Interviewer: The target is a bacterial dephospho-CoA kinase, or part of one: MTLEEKFRLLSEEVMKNMANPDLDLELCFPNEAEEGCEVKKYPYLRVKYVVEGHDLYEKEIDIDPEYWEKDVKDLANFVSFQIQQFMEEIDSVEYGGE

The starting design is an 84-residue minibinder: SLRIPVRVPILVKDKSLAKRVVFVEVISVDKGQVVDGRDVDKLNDKGIAEFDITVKRRGRNILLVMLFLKNGTIKMKPVVFYVN

Here is the predicted structure of the unmutated complex.
């Protein structure tokens, strides 16, 4: 399995598990810097979360080489957990503040 | 479980983005399972691609839309659609 194929499958698994229409996921593995993706040493995910009505929140999740050997489902669970924590942190600020 | 064929249009409203899309892939997802609804197409001049997919349930369904860009970026968006 190629690295690109593995990260595509990772992204599919994450989006399947979350299935949240307020989330956009972007897999950045660019050869050149442009529009939302920076040239980085390793591939990374950009997570965009839209809070009802207005604000767009972004988080980057780097996929360091030590994670490349992980099973896709395990890596997807790890990434999904980080995204869930990101959304919960934002929701707490916007709606509840506790 | 049902096997319901549906035809789904996907519109990329942002014209700048639409010009950078090489192709669009869609995947019908039901509770972490991919059904026989994987398809690939290009956007037409209006930024629209249409897909024939199969879903397993009536009512609310999720379609994972993947945009493959010229620069190698993949943008992924779940889209809710409803099946009668």
């Amino acid at each position: 399995m190629t690295l690109e194929e593995k990260f595509r499958l990772l992204s599919e698994e994450v989006m399947k598990n979350m299935a949240n229409p307020d989330l956009d996921l972007e897999l950045c593995f660019p050869n050149e810097a442009e529009e939302g993706c920076e040239v980085k040493k390793y591939p990374y995910l950009r997570v965009k979360y839209v809070v009802e009505g207005h604000d767009l929140y972004e988080k980057e999740i780097d996929i360091d080489p030590e994670y490349w050997e992980k099973d896709v489902k395990d890596l997807a669970n790890f990434v999904s957990f980080q995204i869930q924590q990101f959304m919960e942190e934002i929701d707490s600020v916007e709606y509840g503040g506790e | 479980s049902l096997r319901i064929p549906v035809r789904v249009p996907i519109l990329v409203k942002d014209k700048s983005l639409a010009k950078r899309v090489v192709f669009v892939e869609v995947i019908s997802v039901d509770k972490g399972q991919v059904v026989d609804g994987r398809d690939v197409d290009k956007l037409n001049d209006k930024g629209i691609a249409e897909f024939d997919i199969t879903v397993k349930r009536r009512g609310r369904n999720i379609l994972l839309v993947m945009l493959f860009l010229k620069n190698g970026t993949i943008k992924m968006k779940p889209v809710v659609f409803y099946v009668n």

Where do they meet?

Designer: The binder's sheet covers a target helix bearing Arg8, Glu12, Met15 and Lys16. Its sixth strand pairs with the target's backbone at Leu25 and Leu27, near an acidic target loop around Glu34. Every structure and change in binding here is computed rather than measured.

Interviewer: The start is the current lead. Binder loop residue Asn71 rests against target Glu34, while binder Thr73 grazes target Leu27 and Cys37. Does the N71E, T73Y design hold on as well as before?

Designer: No, it is predicted to hold on less well, with no reliable pose. Glutamate may be repelled by the acidic loop, or tyrosine may crowd it.

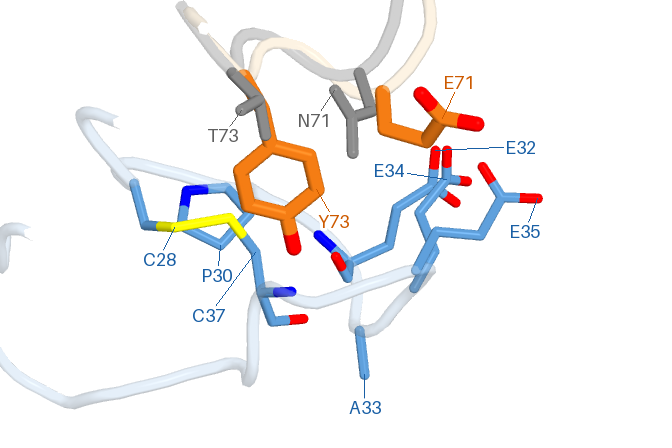
N71E and T73Y overlaid on the lead's pose near target Glu34 and Cys37, with old side chains gray, new ones orange and target residues blue. These views use one predicted model apiece and draw its polar contacts as dashes; some don't hold up in repeat predictions, and the text doesn't count them.

Interviewer: Arg20, on the binder's helix, brushes target Glu34 and Glu35. What is the predicted consequence of R20H?

Designer: Decline. The binder's placement becomes uncertain. Histidine is mostly uncharged, so it probably gives up attraction to those glutamates.

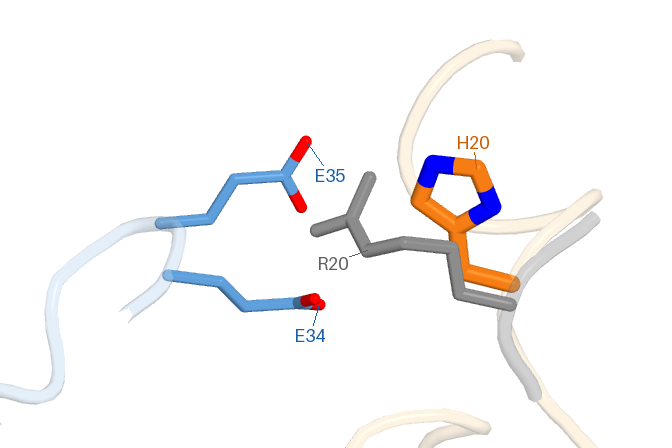
R20H overlaid on the lead's pose, beside target Glu34 and Glu35.

Interviewer: Gly47, in the binder's fourth strand, has no lasting target contact. What happens to binding with G47D?

Designer: It is expected to stay put. The aspartate is also clear of the target. Binder Val34 now meets target Lys16, without evident benefit, so the substitution is not kept.

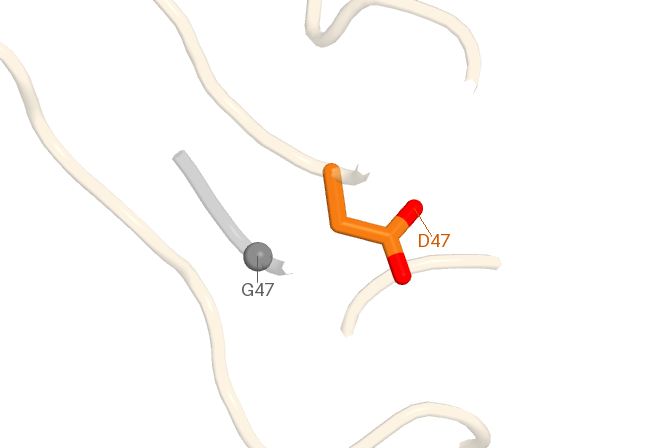
G47D, with no target residue close enough to draw.

Interviewer: R20D and N71S change two binder residues beside target Glu34. Does that design gain or lose affinity?

Designer: It loses predicted affinity and has no dependable pose. Aspartate facing target glutamates could be repelled, though this pair cannot separate the two effects.

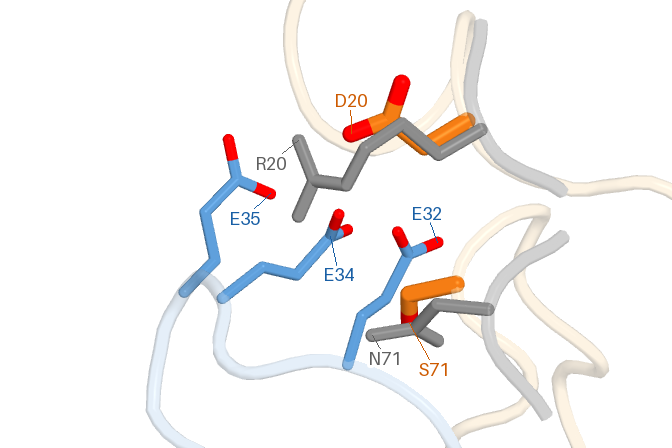
R20D and N71S overlaid on the lead's pose, near target Glu32, Glu34 and Glu35.

Interviewer: R20Y and T73W replace the binder residues that skim target Glu34 and Glu35, and Leu27 and Cys37, respectively. How does this compare with the current lead?

Designer: It is predicted to bind worse, and its position is unresolved. Lost charge, added bulk or both may be responsible.

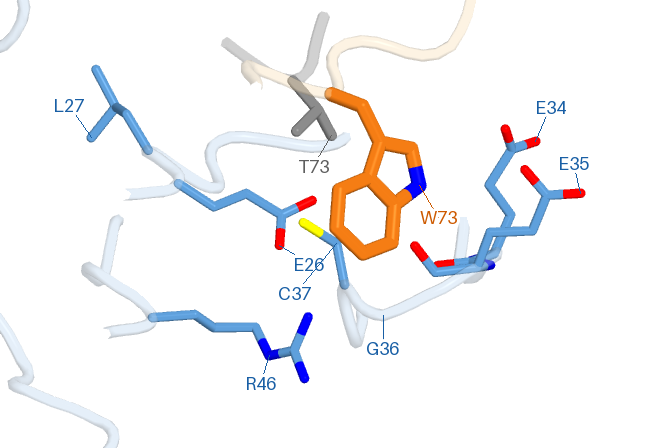
T73W overlaid on the lead's pose, near target Leu27, Glu34 and Cys37.

Interviewer: Binder loop residue Val34 grazes target Lys16, and sixth-strand Ile74 meets target Leu27 through side chain and backbone. Does the V34N, I74V design hold on as well?

Designer: Yes, just as well in the prediction. Both side-chain contacts fade, but the backbone hydrogen bond survives, suggesting it matters more. The start remains the current lead.

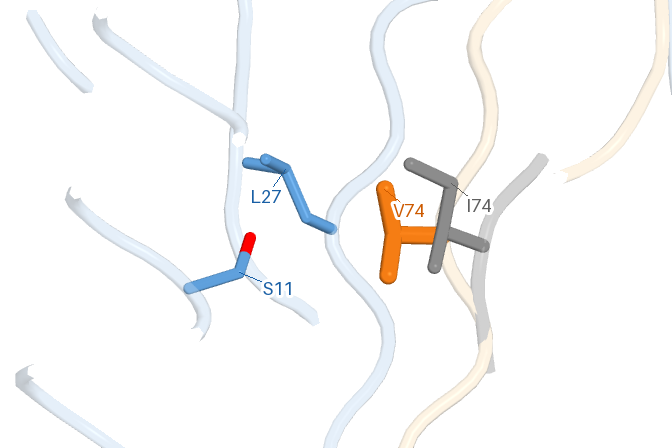
I74V beside target Ser11 and Leu27.

Interviewer: Further along that strand, binder Pro78 lies against target Met15, Asn20 and Pro21. What happens with P78Y?

Designer: Predicted binding stays about level. Tyrosine adds contact with target Ala19 and a hydrogen bond to Met15's backbone, but binder Lys77 loses its salt bridge to target Asp24. These may cancel, and proline stays.

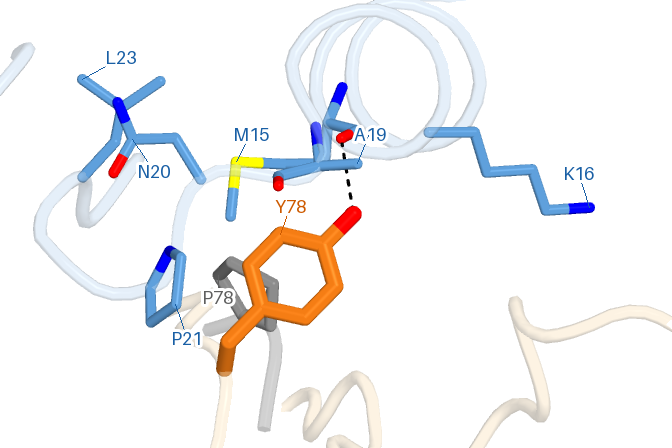
P78Y among target Met15, Ala19, Asn20 and Pro21.

Interviewer: Binder loop residue Val29 leans on target Lys16, and binder Gly72 just reaches target Leu27. Do V29K and G72S gain or lose affinity?

Designer: They lose computed affinity, leaving no trustworthy pose. Lysine may repel target Lys16, or serine may disturb a backbone shape that glycine allows.

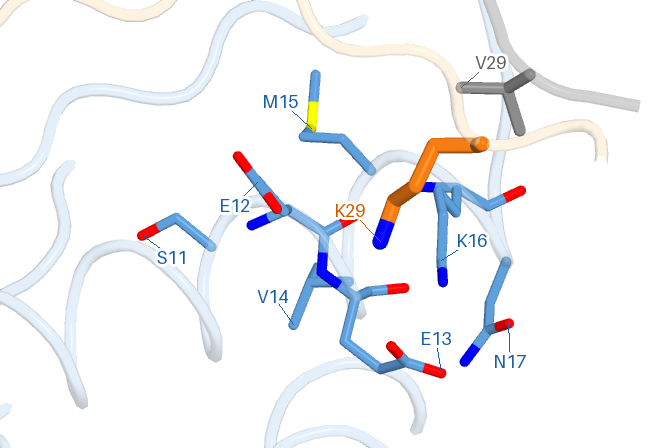
V29K overlaid on the lead's pose, near target Glu12, Met15 and Lys16.

Interviewer: Phe68, in the binder's fifth strand, lies against target Arg8, and binder Val80 against target Pro21. How does the design compare after F68P and V80Y?

Designer: It is expected to bind worse, with no clear placement. Proline lacks the backbone hydrogen used in strand pairing and may disrupt the sheet, though tyrosine could contribute.

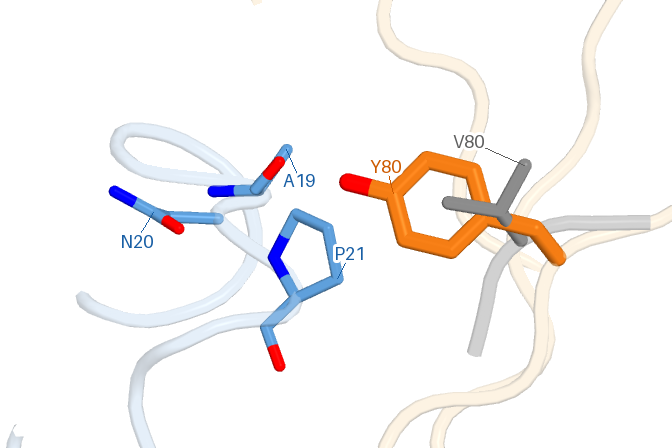
V80Y overlaid on the lead's pose, near target Ala19, Asn20 and Pro21.

Interviewer: Pro5, in the binder's first strand, has no stable target contact, while binder Asn71 touches target Glu34. Does the P5T, N71S design hold on as well?

Designer: Yes, and far better by prediction, making it the current lead. Ser71 hydrogen-bonds to target Glu34, touches Pro30 and pairs backbones with Asn31. Binder Thr73 also settles against target Glu34. Thr5 makes no contact, so a small polar residue fitting the loop is the likelier explanation, though neither substitution is isolated. That also casts suspicion on R20D in the earlier pair.

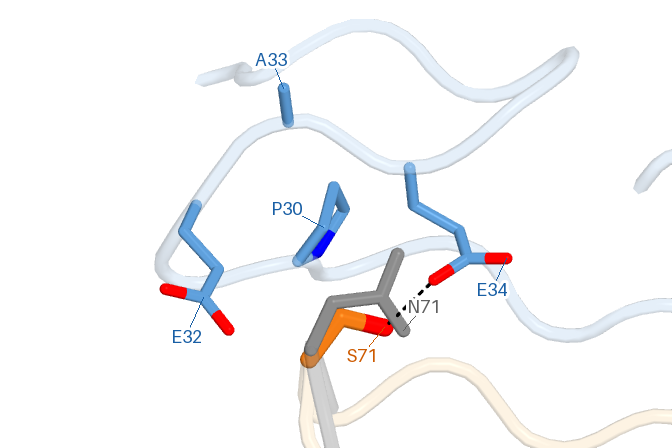
N71S beside target Pro30, Glu32 and Glu34.

Interviewer: Binder Pro9, also in the first strand, is off the interface. What is predicted for P9E?

Designer: Decline. Glutamate makes no target contact either, yet binder Ser71 shifts toward target Glu32, losing Pro30 and the Asn31 backbone bond. The contacts don't explain this distant effect.

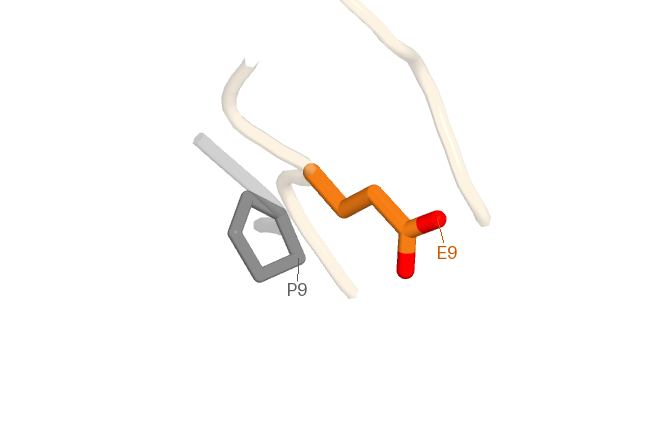
P9E, with no target residue within drawing range.

Interviewer: Binder Ser71 engages target Pro30, Asn31 and Glu34. What happens with S71R?

Designer: Predicted binding goes down. Arginine forms a salt bridge with target Glu32, and binder Arg20 gains one with target Glu35, but the backbone bond to target Asn31 disappears. Close fit seems to outweigh charge pairing here.

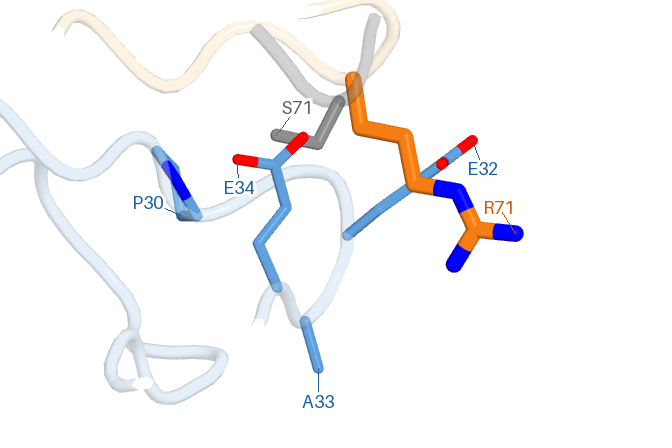
S71R beside target Pro30, Glu32 and Glu34.

Interviewer: F68E replaces the binder ring resting on target Arg8. Is affinity gained or lost?

Designer: Modelled affinity is lost. Glutamate makes a salt bridge with that arginine, while nearby packing shifts and binder Ile27 leaves target Glu12. A broad nonpolar face probably suits this spot better than a charge that is costly to strip of water.

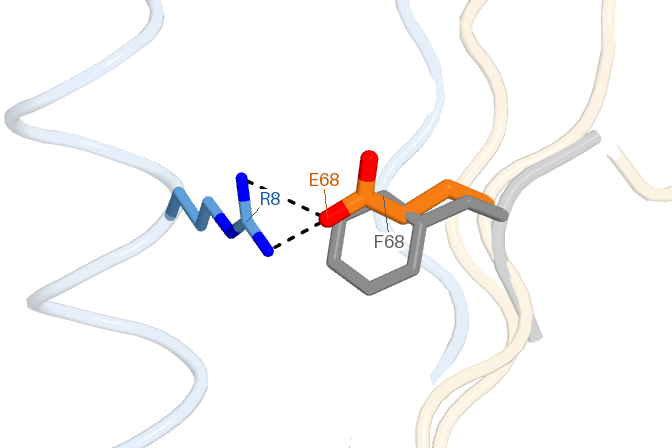
F68E beside target Arg8.

Interviewer: Binder Pro78 now touches target Met15, Asn20, Pro21 and Leu23. Following P78N, how does the design compare?

Designer: It is predicted to bind better and becomes the current lead. Asparagine touches target Ala19 and hydrogen-bonds to Met15's backbone. Tyrosine makes such a bond without a gain, so the advantage may lie in making it with a compact side chain.

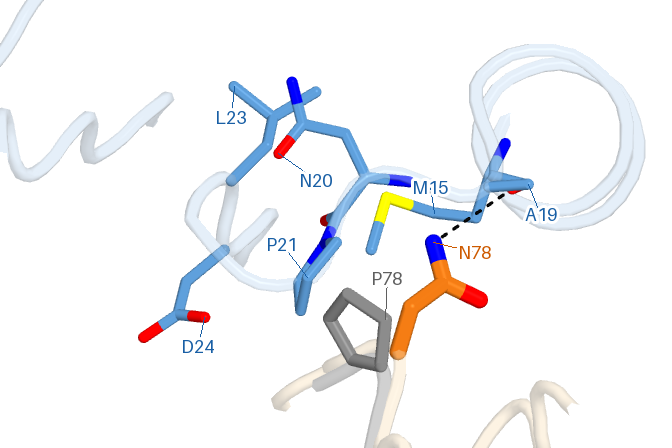
P78N among target Met15, Ala19 and Pro21.

Interviewer: Binder Lys13, in a loop, and Val40, in the third strand, have no regular target partners. Does the K13T, V40S design hold on as well?

Designer: Yes, about as well, as computed. Neither replacement engages the target, which probably explains it. Neither is carried forward.

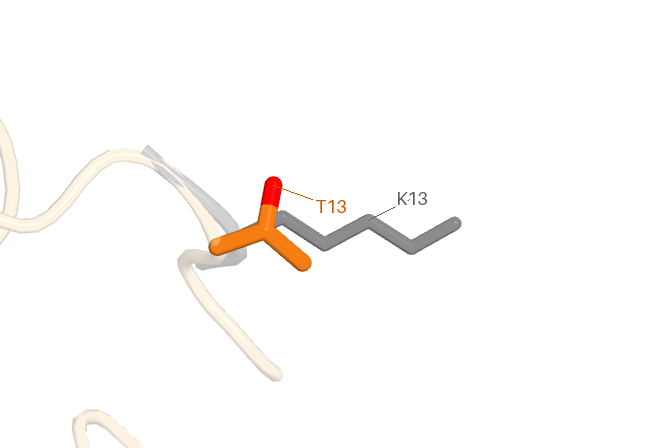
K13T, with no target residue near enough to show.

Interviewer: Binder Ser71 bonds to target Asn31 and Glu34, and binder Asn78 to target Met15. A verdict on the prediction on S71G with N78F?

Designer: Decline, and a large one. Glycine keeps only a backbone hydrogen bond to target Glu34. Phenylalanine touches target Met15 and Ala19 through Pro21, but its ring cannot replace asparagine's bond. Losing polar anchors at both sites is the likely cause, in unknown shares.

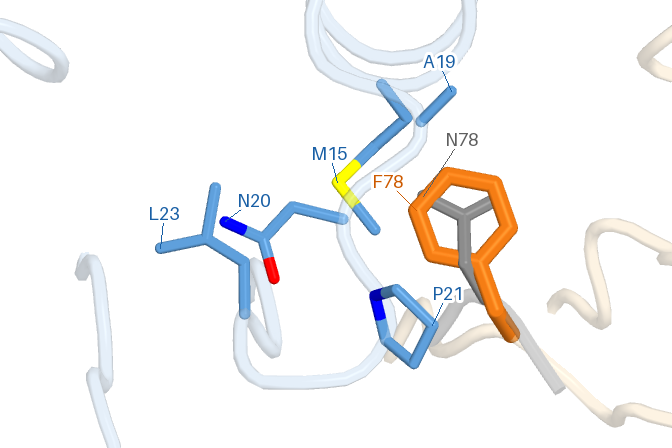
N78F among target Met15, Ala19, Asn20 and Pro21.

Interviewer: What happens with S71I alone, replacing that same serine at the target's acidic loop?

Designer: Binding is expected to fall. Isoleucine touches target Glu32 and Glu34 without hydrogen bonds, and binder Leu69 and Thr73 lose contact with target Glu34. Its branched bulk may hold the loop away.

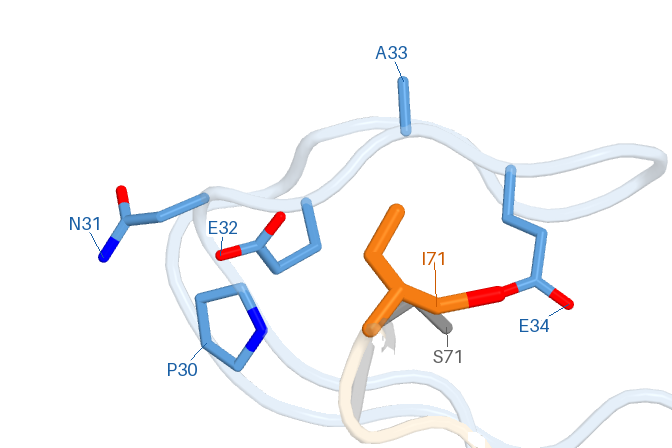
S71I beside target Asn31, Glu32 and Glu34.

Interviewer: In the sixth strand, binder Lys75 forms a salt bridge with target Glu26, near target Lys48. Binder Met76 contacts target Ser11, Met15 and Leu25. Do K75I and M76F gain or lose affinity?

Designer: Neither; predicted affinity is conserved. Phenylalanine keeps the backbone bond to target Leu25 and also reaches Arg8 and Glu12. Isoleucine sheds both the salt bridge and the like-charge pairing. Gains and losses may balance, and the current lead stands.

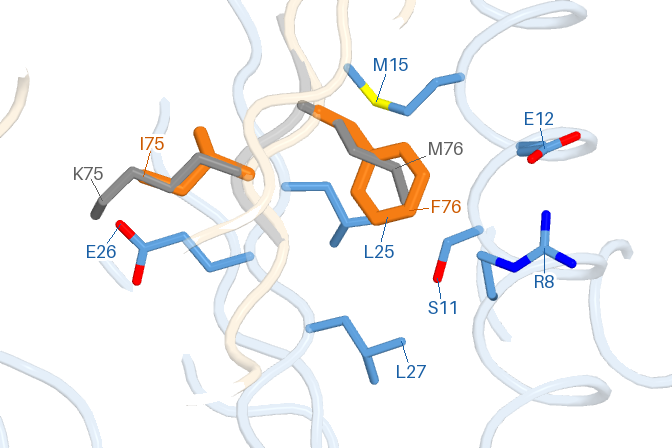
K75I and M76F near target Ser11, Met15, Leu25 and Glu26.

Interviewer: Binder Thr5 and loop residue Ser28 both lack persistent target contacts. Following T5P and S28P, how does the design compare?

Designer: It is predicted to bind better, and both are kept. Pro5 makes no contact and Pro28 only grazes target Lys16, but binder Lys31 now touches target Ala19 and hydrogen-bonds to Asn17's backbone. Pro28 may stiffen its loop in a useful shape, although its effect is not isolated.

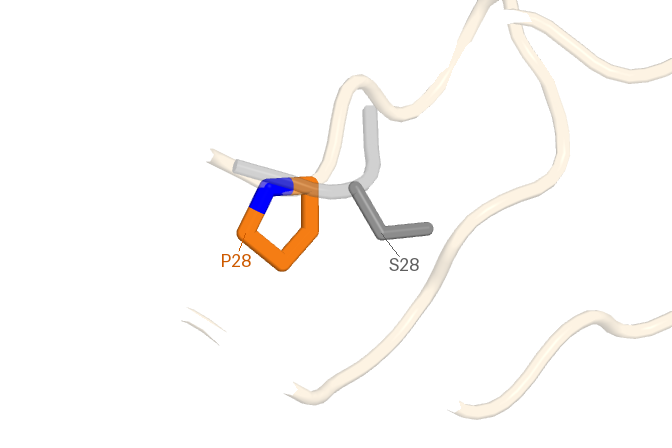
S28P, with no target residue close enough to draw.

Interviewer: Which design is best overall?

Designer: That one, predicted to bind far better than the start. With Pro5 restored, it carries S28P, N71S and P78N: SLRIPVRVPILVKDKSLAKRVVFVEVIPVDKGQVVDGRDVDKLNDKGIAEFDITVKRRGRNILLVMLFLKSGTIKMKNVVFYVN

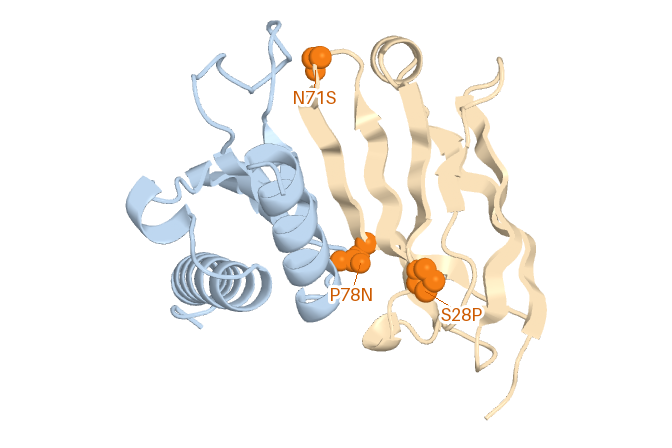
The final complex, with target pale blue, binder pale orange and the S28P, N71S and P78N side chains as orange spheres.

Interviewer: What does this target want from a binder?

Designer: The predictions favor backbone pairing from binder positions 74 and 76 to target Leu27 and Leu25, with some freedom among nonpolar side chains. They favor a nonpolar face over the target helix, supplied by binder Ile27, Val29, Leu64, Met66, Phe68 and Met76. On either side they prefer compact hydrogen-bonding residues: binder Ser71 at the acidic loop, and binder Asn78 at target Met15's backbone. Binder Arg20 appears to suit the target's glutamates, and proline at binder position 28 may help.

They disfavor bulk at binder position 71, removing the positive charge at 20, and glutamate at 9 or 68. A new salt bridge is not expected to pay when it replaces close packing or a backbone hydrogen bond.